# Shaping a minibinder for an N-acetyltransferase

A lone tryptophan sits in a loop at the binding site, which also takes in a helix rich in charged residues and several strands. The target is the [ribosomal protein bS18]-alanine N-acetyltransferase of a Gammaproteobacteria bacterium, and the binder is a helical minibinder of 89 residues.

Target sequence: MAADPSLGAIRFRAMGGLDLDTVVKIETESYEFPWLRRTFEDCLTASYECWIGELLGREERDEIIGHGILNVSADEAHLLNICVKKQSQGRGFGRDIVGYLIDRAKAKRAQTMFLEVRPSNAIARELYDSVGFRQIGIRKGYYPALEGREDGLVLALSLDGE

Starting binder: SKELEKALKKEEKMLKRVIESIYQENGKAKKLLEDFKKEAKNAKTNKELRKVLMKYAKKVMEFVDKEGGGLTVYYYFARDIYRAAKKYE

All structures and binding effects described here are computed, not measured. Each round mutates the baseline, meaning the best binder so far.

## Round 1

What happens with lysine in place of both Phe77 and Arg83, on the binder's helix 4?

Result: The design is predicted to bind worse, and the starting binder remains the baseline. Lys77 still lies against the target's Asp42 and Tyr48 but lacks the ring's contact with Cys43. Lys83 loses arginine's hydrogen bond to target Ser73. Either loss could contribute.

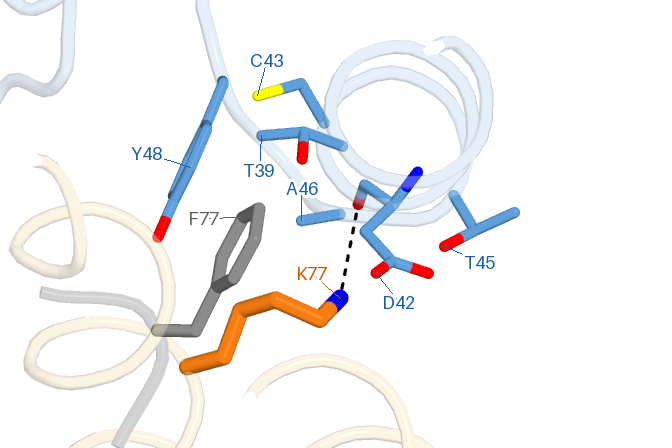
Lysine (orange) in place of Phe77 (gray), with target residues including Asp42, Cys43 and Tyr48 in blue. Dashes in these pictures mark polar contacts in a single prediction; the text counts only contacts that most of the models share.

## Round 2

How does the binder fare with tyrosine in place of Glu25, on helix 1?

Result: This mutation is predicted to stabilize the complex, and it joins the baseline. Glutamate only grazes the target's Leu36, whereas tyrosine rests against it, and an aromatic ring is plausibly the better partner for that nonpolar side chain. The binder's Ser21 and Tyr74 also gain hydrogen bonds to target Asp42, though its Met14 loses contact there.

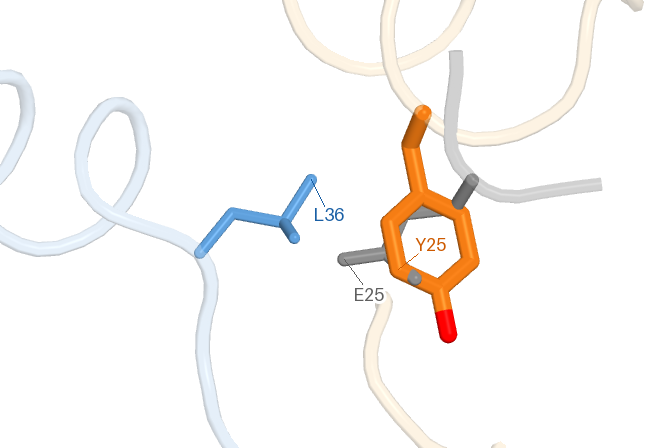
Tyrosine in place of Glu25, with target Leu36.

## Round 3

What follows from arginine in place of Tyr74, serine in place of Asp80 and glutamine in place of Arg83, all on helix 4?

Result: The variant is expected to be a far weaker binder and is dropped. In the baseline, Tyr74 hydrogen-bonds to the target's Thr39 and Asp42, Asp80 to its Tyr48, Asn71 and Ser73, and Arg83 pairs with its Glu76. The variant cannot be placed reliably on the target, so its contacts are unknown.

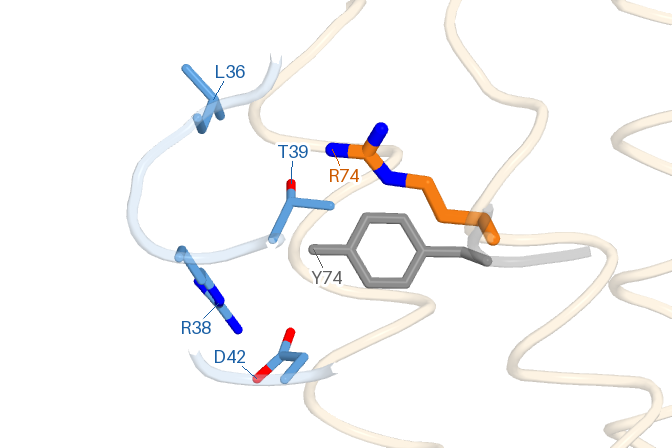
Arginine in place of Tyr74, with target Arg38, Thr39 and Asp42.

## Round 4

What does lysine in place of Arg17 do on helix 1?

Result: It is predicted to destabilize the complex, so arginine stays. Arg17 forms a salt bridge with the target's Asp42 and lies along its Arg38 despite their like charges. Lysine scarcely reaches either. Charge alone seems insufficient, and arginine's longer reach and flat tip probably matter.

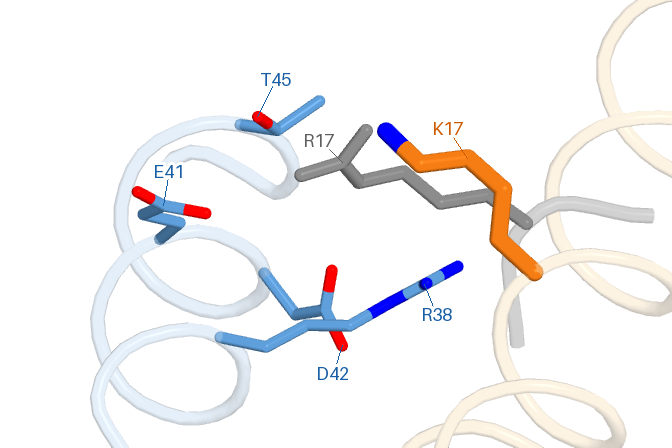
Lysine in place of Arg17, with target Arg38, Asp42 and Thr45.

## Round 5

What comes of alanine in place of Ser21 on helix 1, with isoleucine in place of Val73 on helix 4?

Result: The pair is predicted to bind worse and is set aside. Isoleucine keeps valine's contacts with the target's Trp35 and Thr39 and adds Cys43 and Tyr48. Alanine, having no hydroxyl, gives up serine's hydrogen bonds to target Arg38 and Asp42, and the binder's Tyr74 also lets go of Asp42. These polar losses may outweigh the extra packing.

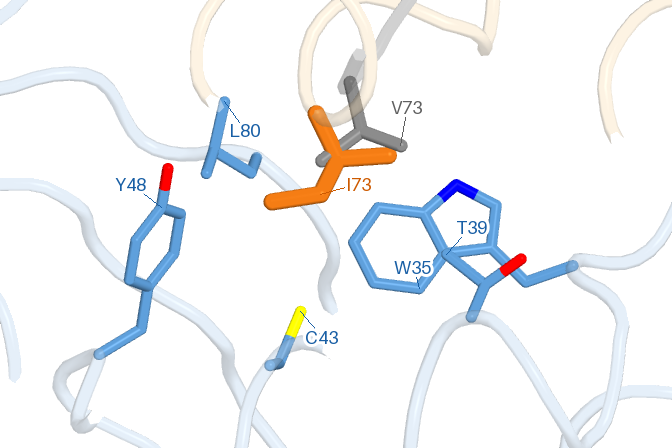
Isoleucine in place of Val73, with target Trp35, Thr39, Cys43 and Tyr48.

## Round 6

What about arginine in place of Glu20 on helix 1, with phenylalanine in place of Val73?

Result: This design is predicted to bind far worse, and the baseline holds. Glu20's salt bridge to target Arg38 disappears, leaving a like charge nearby. Phenylalanine meets the target's Trp35 and Thr39 as valine does, but the binder loses hydrogen bonds from Phe77 to target Tyr48 and from Arg83 to target Ser73. The bulkier ring may shift helix 4, though its effect is not separated from the charge reversal.

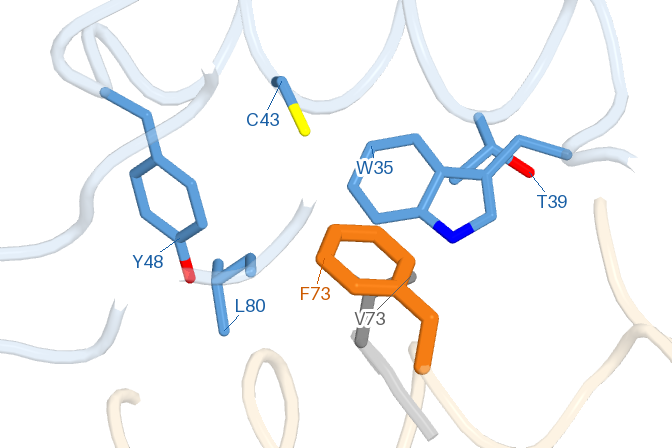
Phenylalanine in place of Val73, with target Trp35, Thr39 and Tyr48.

## Round 7

How does helix 4 respond to methionine in place of Phe77 and asparagine in place of Asp80?

Result: The design is expected to be a stronger binder, and both mutations enter the baseline. Methionine keeps the contacts with target Asp42, Cys43 and Tyr48 but not Ala46. Asparagine hydrogen-bonds to target Asn71 and Ser73 but no longer to Tyr48. A flexible nonpolar chain may fit more easily than a ring, but the contacts do not explain the gain.

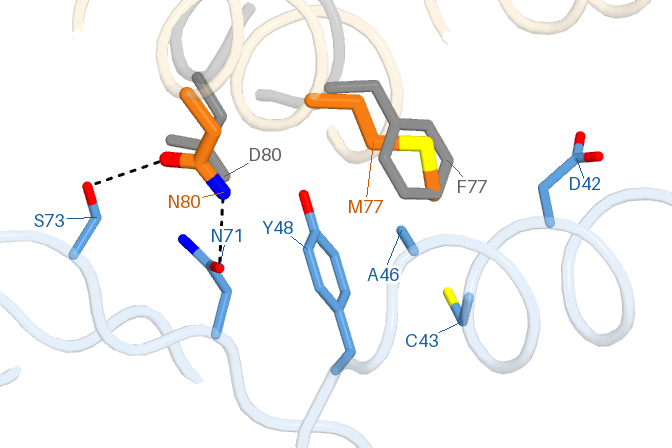
Methionine in place of Phe77 and asparagine in place of Asp80, with target Cys43, Tyr48, Asn71 and Ser73.

## Round 8

What is the effect of valine in place of Arg17, serine in place of Tyr74 and lysine in place of Arg83?

Result: Together they are predicted to destabilize the complex severely, and none is kept. No dependable bound structure emerges. Valine cannot supply Arg17's salt bridge to target Asp42, and serine lacks the ring that covers the target's Thr39 and Asp42, so both helices may lose their hold on the same patch.

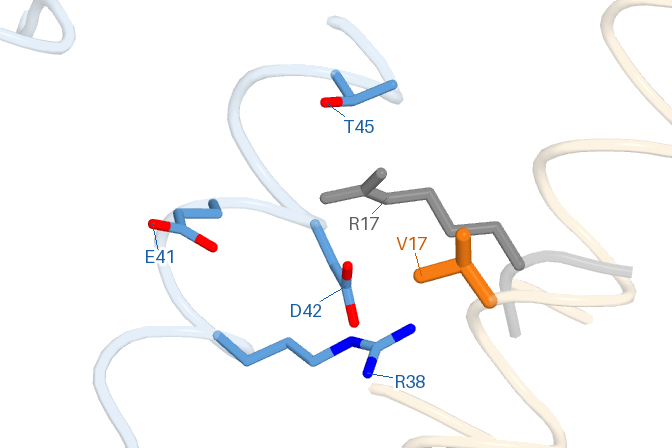
Valine in place of Arg17, with target Arg38, Glu41 and Asp42.

## Round 9

What happens with glutamate in place of Gln24 on helix 1 and valine in place of Tyr76 on helix 4?

Result: Predicted binding is about the same, and the baseline stays. Where glutamine only brushes target Arg38, glutamate forms a salt bridge with it and also meets Leu36. Valine keeps tyrosine's contact with target His78 but trades the target's Leu80 and Glu116 for its Tyr48 and Asn71. The new contacts bring no evident net benefit.

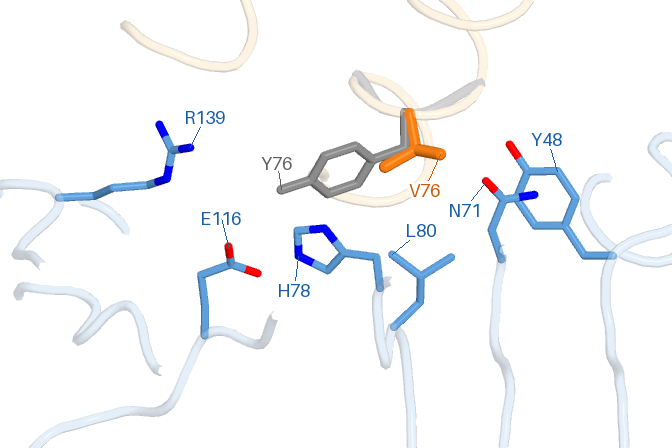
Valine in place of Tyr76, with target Tyr48, Asn71 and His78.

## Round 10

What do asparagine in place of Tyr74 and leucine in place of Arg79 do on helix 4?

Result: The variant is predicted to bind much worse and is discarded. Neither new side chain holds a lasting contact. Tyr74's packing and hydrogen bonds with target Thr39 and Asp42 vanish, as do Arg79's salt bridge to target Glu76 and hydrogen bond to His78. Asparagine is probably too short, and leucine cannot make polar bonds through its side chain.

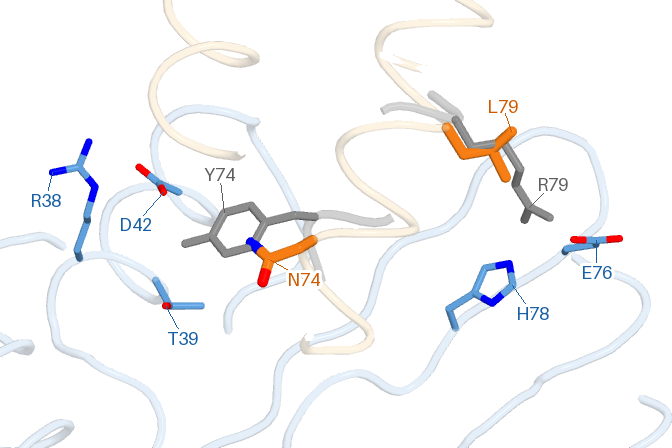
Asparagine in place of Tyr74 and leucine in place of Arg79, with target Thr39, Asp42, Glu76 and His78.

## Round 11

How does valine in place of Tyr76 fare alone?

Result: It is predicted to leave stability essentially unchanged, and the baseline keeps tyrosine. Valine sits against the target's Asn71 and His78, giving up the contact with Leu80 and the hydrogen bond to Glu116. As in round 9, this position appears not to need a large ring.

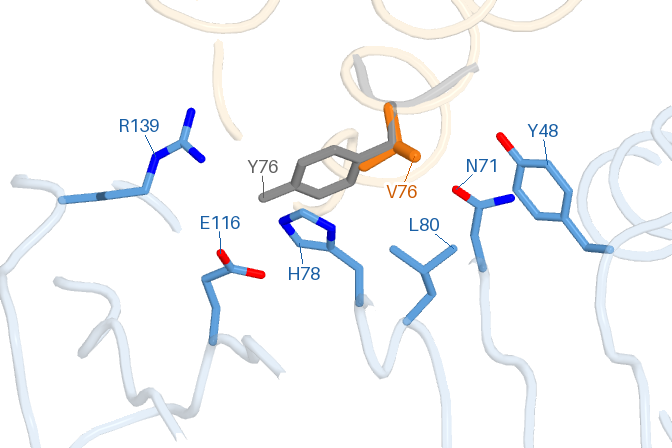
Valine in place of Tyr76, with target Asn71, His78, Leu80 and Glu116.

## Round 12

What follows from tryptophan in place of Gly69, in the loop before helix 4, and tyrosine in place of Asn80?

Result: A far weaker binder is expected, so neither mutation is kept. Tryptophan reaches the target's Phe33 and Pro144, but glycine's backbone hydrogen bond to target Tyr142 is gone. Tyrosine loses asparagine's hydrogen bonds to target Asn71 and Ser73. Bulk may disrupt close polar pairing at either position.

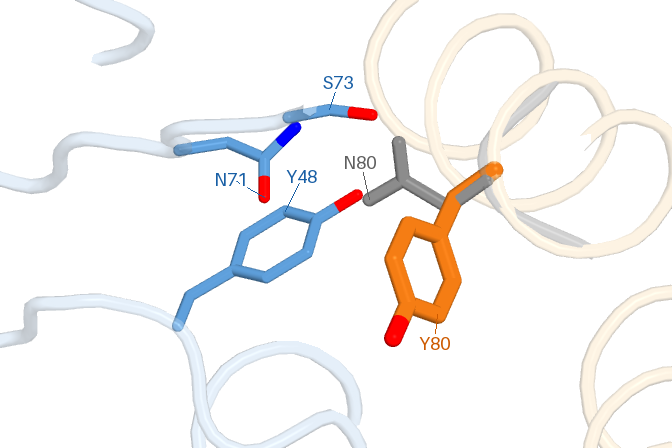
Tyrosine in place of Asn80, with target Tyr48, Asn71 and Ser73.

## Round 13

What comes of lysine in place of Arg17, arginine in place of Val73 and asparagine in place of Tyr74?

Result: The combination is predicted to destabilize the complex greatly, and the baseline stands. The modelled placement is too uncertain to show contacts. Lys17 is already unfavorable alone, Arg73 brings a charge to where valine meets target Trp35, and Asn74 removes the ring beside target Thr39 and Asp42. All three could contribute.

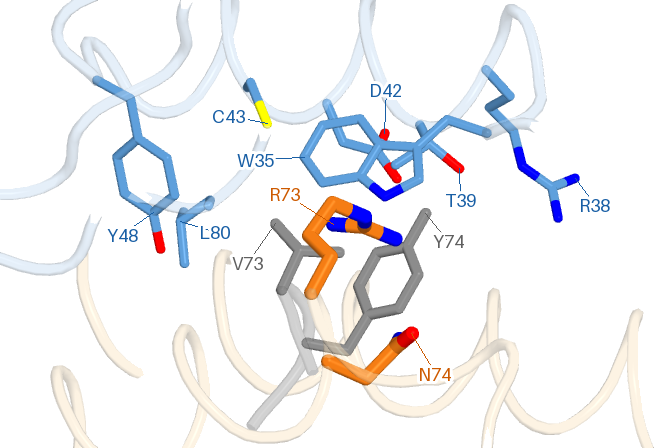
Arginine in place of Val73 and asparagine in place of Tyr74, with target Trp35, Thr39 and Asp42.

## Round 14

What about leucine in place of both Ile19 and Gln24 on helix 1, with aspartate in place of Asn80?

Result: This design is predicted to bind better and becomes the baseline. Leu24 settles against target Arg38, probably along its hydrocarbon stem, where glutamine makes little contact. Position 19 has no lasting target contact before or after. Asp80, the starting residue restored, bonds to target Ser73 but not Asn71. The binder's Tyr25 also gains hydrogen bonds to the target's Thr39 and Leu36 backbone. No single mutation can be credited.

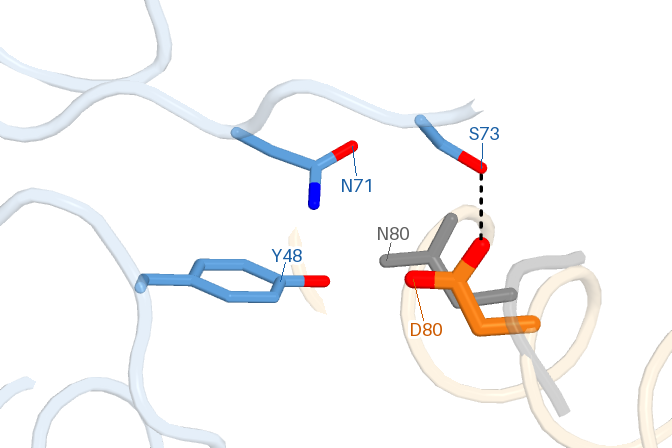
Aspartate in place of Asn80, with target Tyr48, Asn71 and Ser73.

## Round 15

What does glutamine in place of Tyr25 do?

Result: The variant is expected to bind about equally well, and tyrosine stays. Glutamine preserves the packing with target Leu36 and the hydrogen bond to Thr39, though the bond to Leu36's backbone goes and the binder's Arg17 loses some packing. An aromatic ring therefore seems optional at position 25.

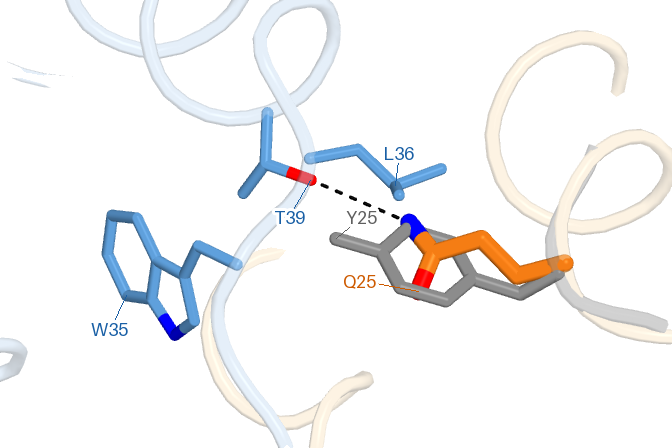
Glutamine in place of Tyr25, with target Trp35, Leu36 and Thr39.

## Round 16

How does the binder fare with leucine in place of both Arg17 and Arg79, and lysine in place of Arg83?

Result: It is predicted to bind worse, so the arginines remain. Leu17 touches the target's Asp42 and Thr45 but cannot form a salt bridge. Leu79 loses the links to target Glu76 and His78, and Lys83 the hydrogen bond to target Ser73. The binder's Tyr25 sheds its hydrogen bonds too. Lost polar pairing is the likely cost.

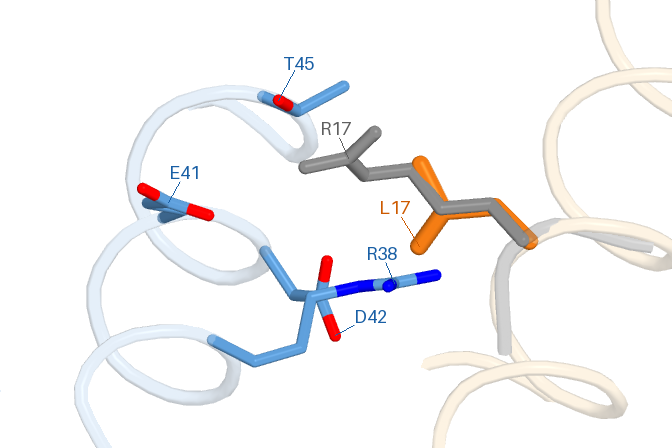
Leucine in place of Arg17, with target Arg38, Asp42 and Thr45.

## Round 17

What is the effect of glutamine in place of Glu20?

Result: The complex is predicted to be about as stable, and the baseline keeps glutamate. Glutamine gives up the salt bridge and hardly meets target Arg38. That bridge appears dispensable, which suggests that its loss alone does not account for round 6.

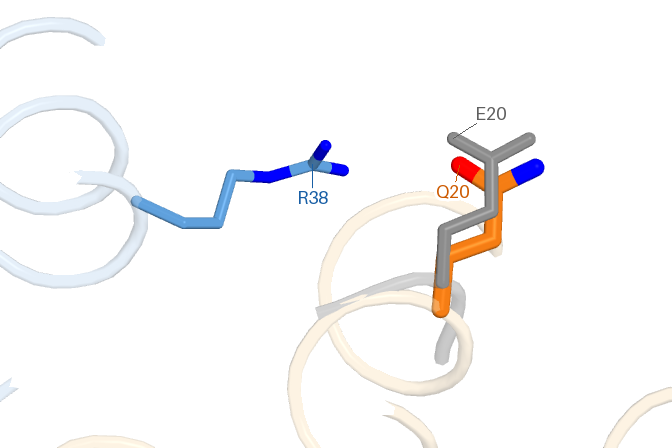
Glutamine in place of Glu20, with target Arg38.

## Which design comes out best?

The round 14 design is the best overall and is predicted to bind far better than the starting binder. It carries leucine in place of Ile19 and Gln24, tyrosine in place of Glu25 and methionine in place of Phe77, and its interface is modelled with confidence.

Final binder: SKELEKALKKEEKMLKRVLESIYLYNGKAKKLLEDFKKEAKNAKTNKELRKVLMKYAKKVMEFVDKEGGGLTVYYYMARDIYRAAKKYE

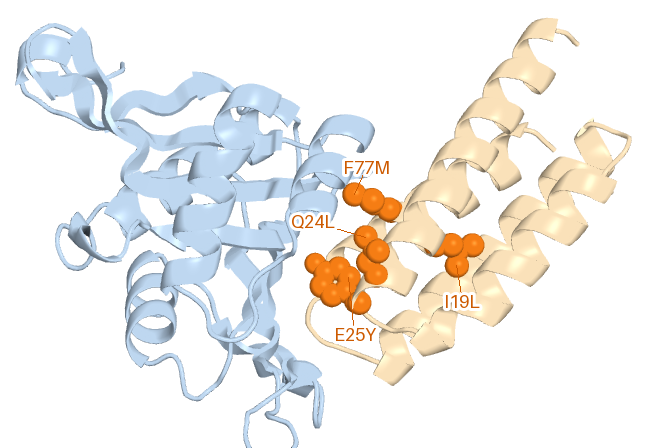
The final complex, with the target in pale blue, the binder in pale orange and side chains that differ from the start as orange spheres.

## What does this target want from a binder?

The predictions favor a binder that surrounds the target's Arg38, Thr39 and Asp42, using arginine at position 17, serine at 21 and tyrosine at 74. Only the arginine is tested alone, but every variant lacking Tyr74 is predicted to bind far worse. Nearby, they favor an uncharged residue at 25, tyrosine or glutamine, that reaches target Leu36. The best design adds nonpolar packing from Leu24 on target Arg38, Val73 on target Trp35 and Met77 on target Cys43 and Tyr48.

Along the target's strands, the favored designs keep Gly69 for its backbone bond to target Tyr142, Arg79 facing target Glu76, and aspartate or asparagine at 80 together with Arg83 facing target Ser73. Binder positions 20 and 76 are more forgiving, accepting glutamine and valine respectively.

The predictions argue against lysine at 17. With less certainty, since these mutations come in combination, they also argue against positive charge at 20, 73 or 77, added bulk at 69, 73 or 80, and replacing the binder's Ser21, Tyr74, Arg79 or Arg83.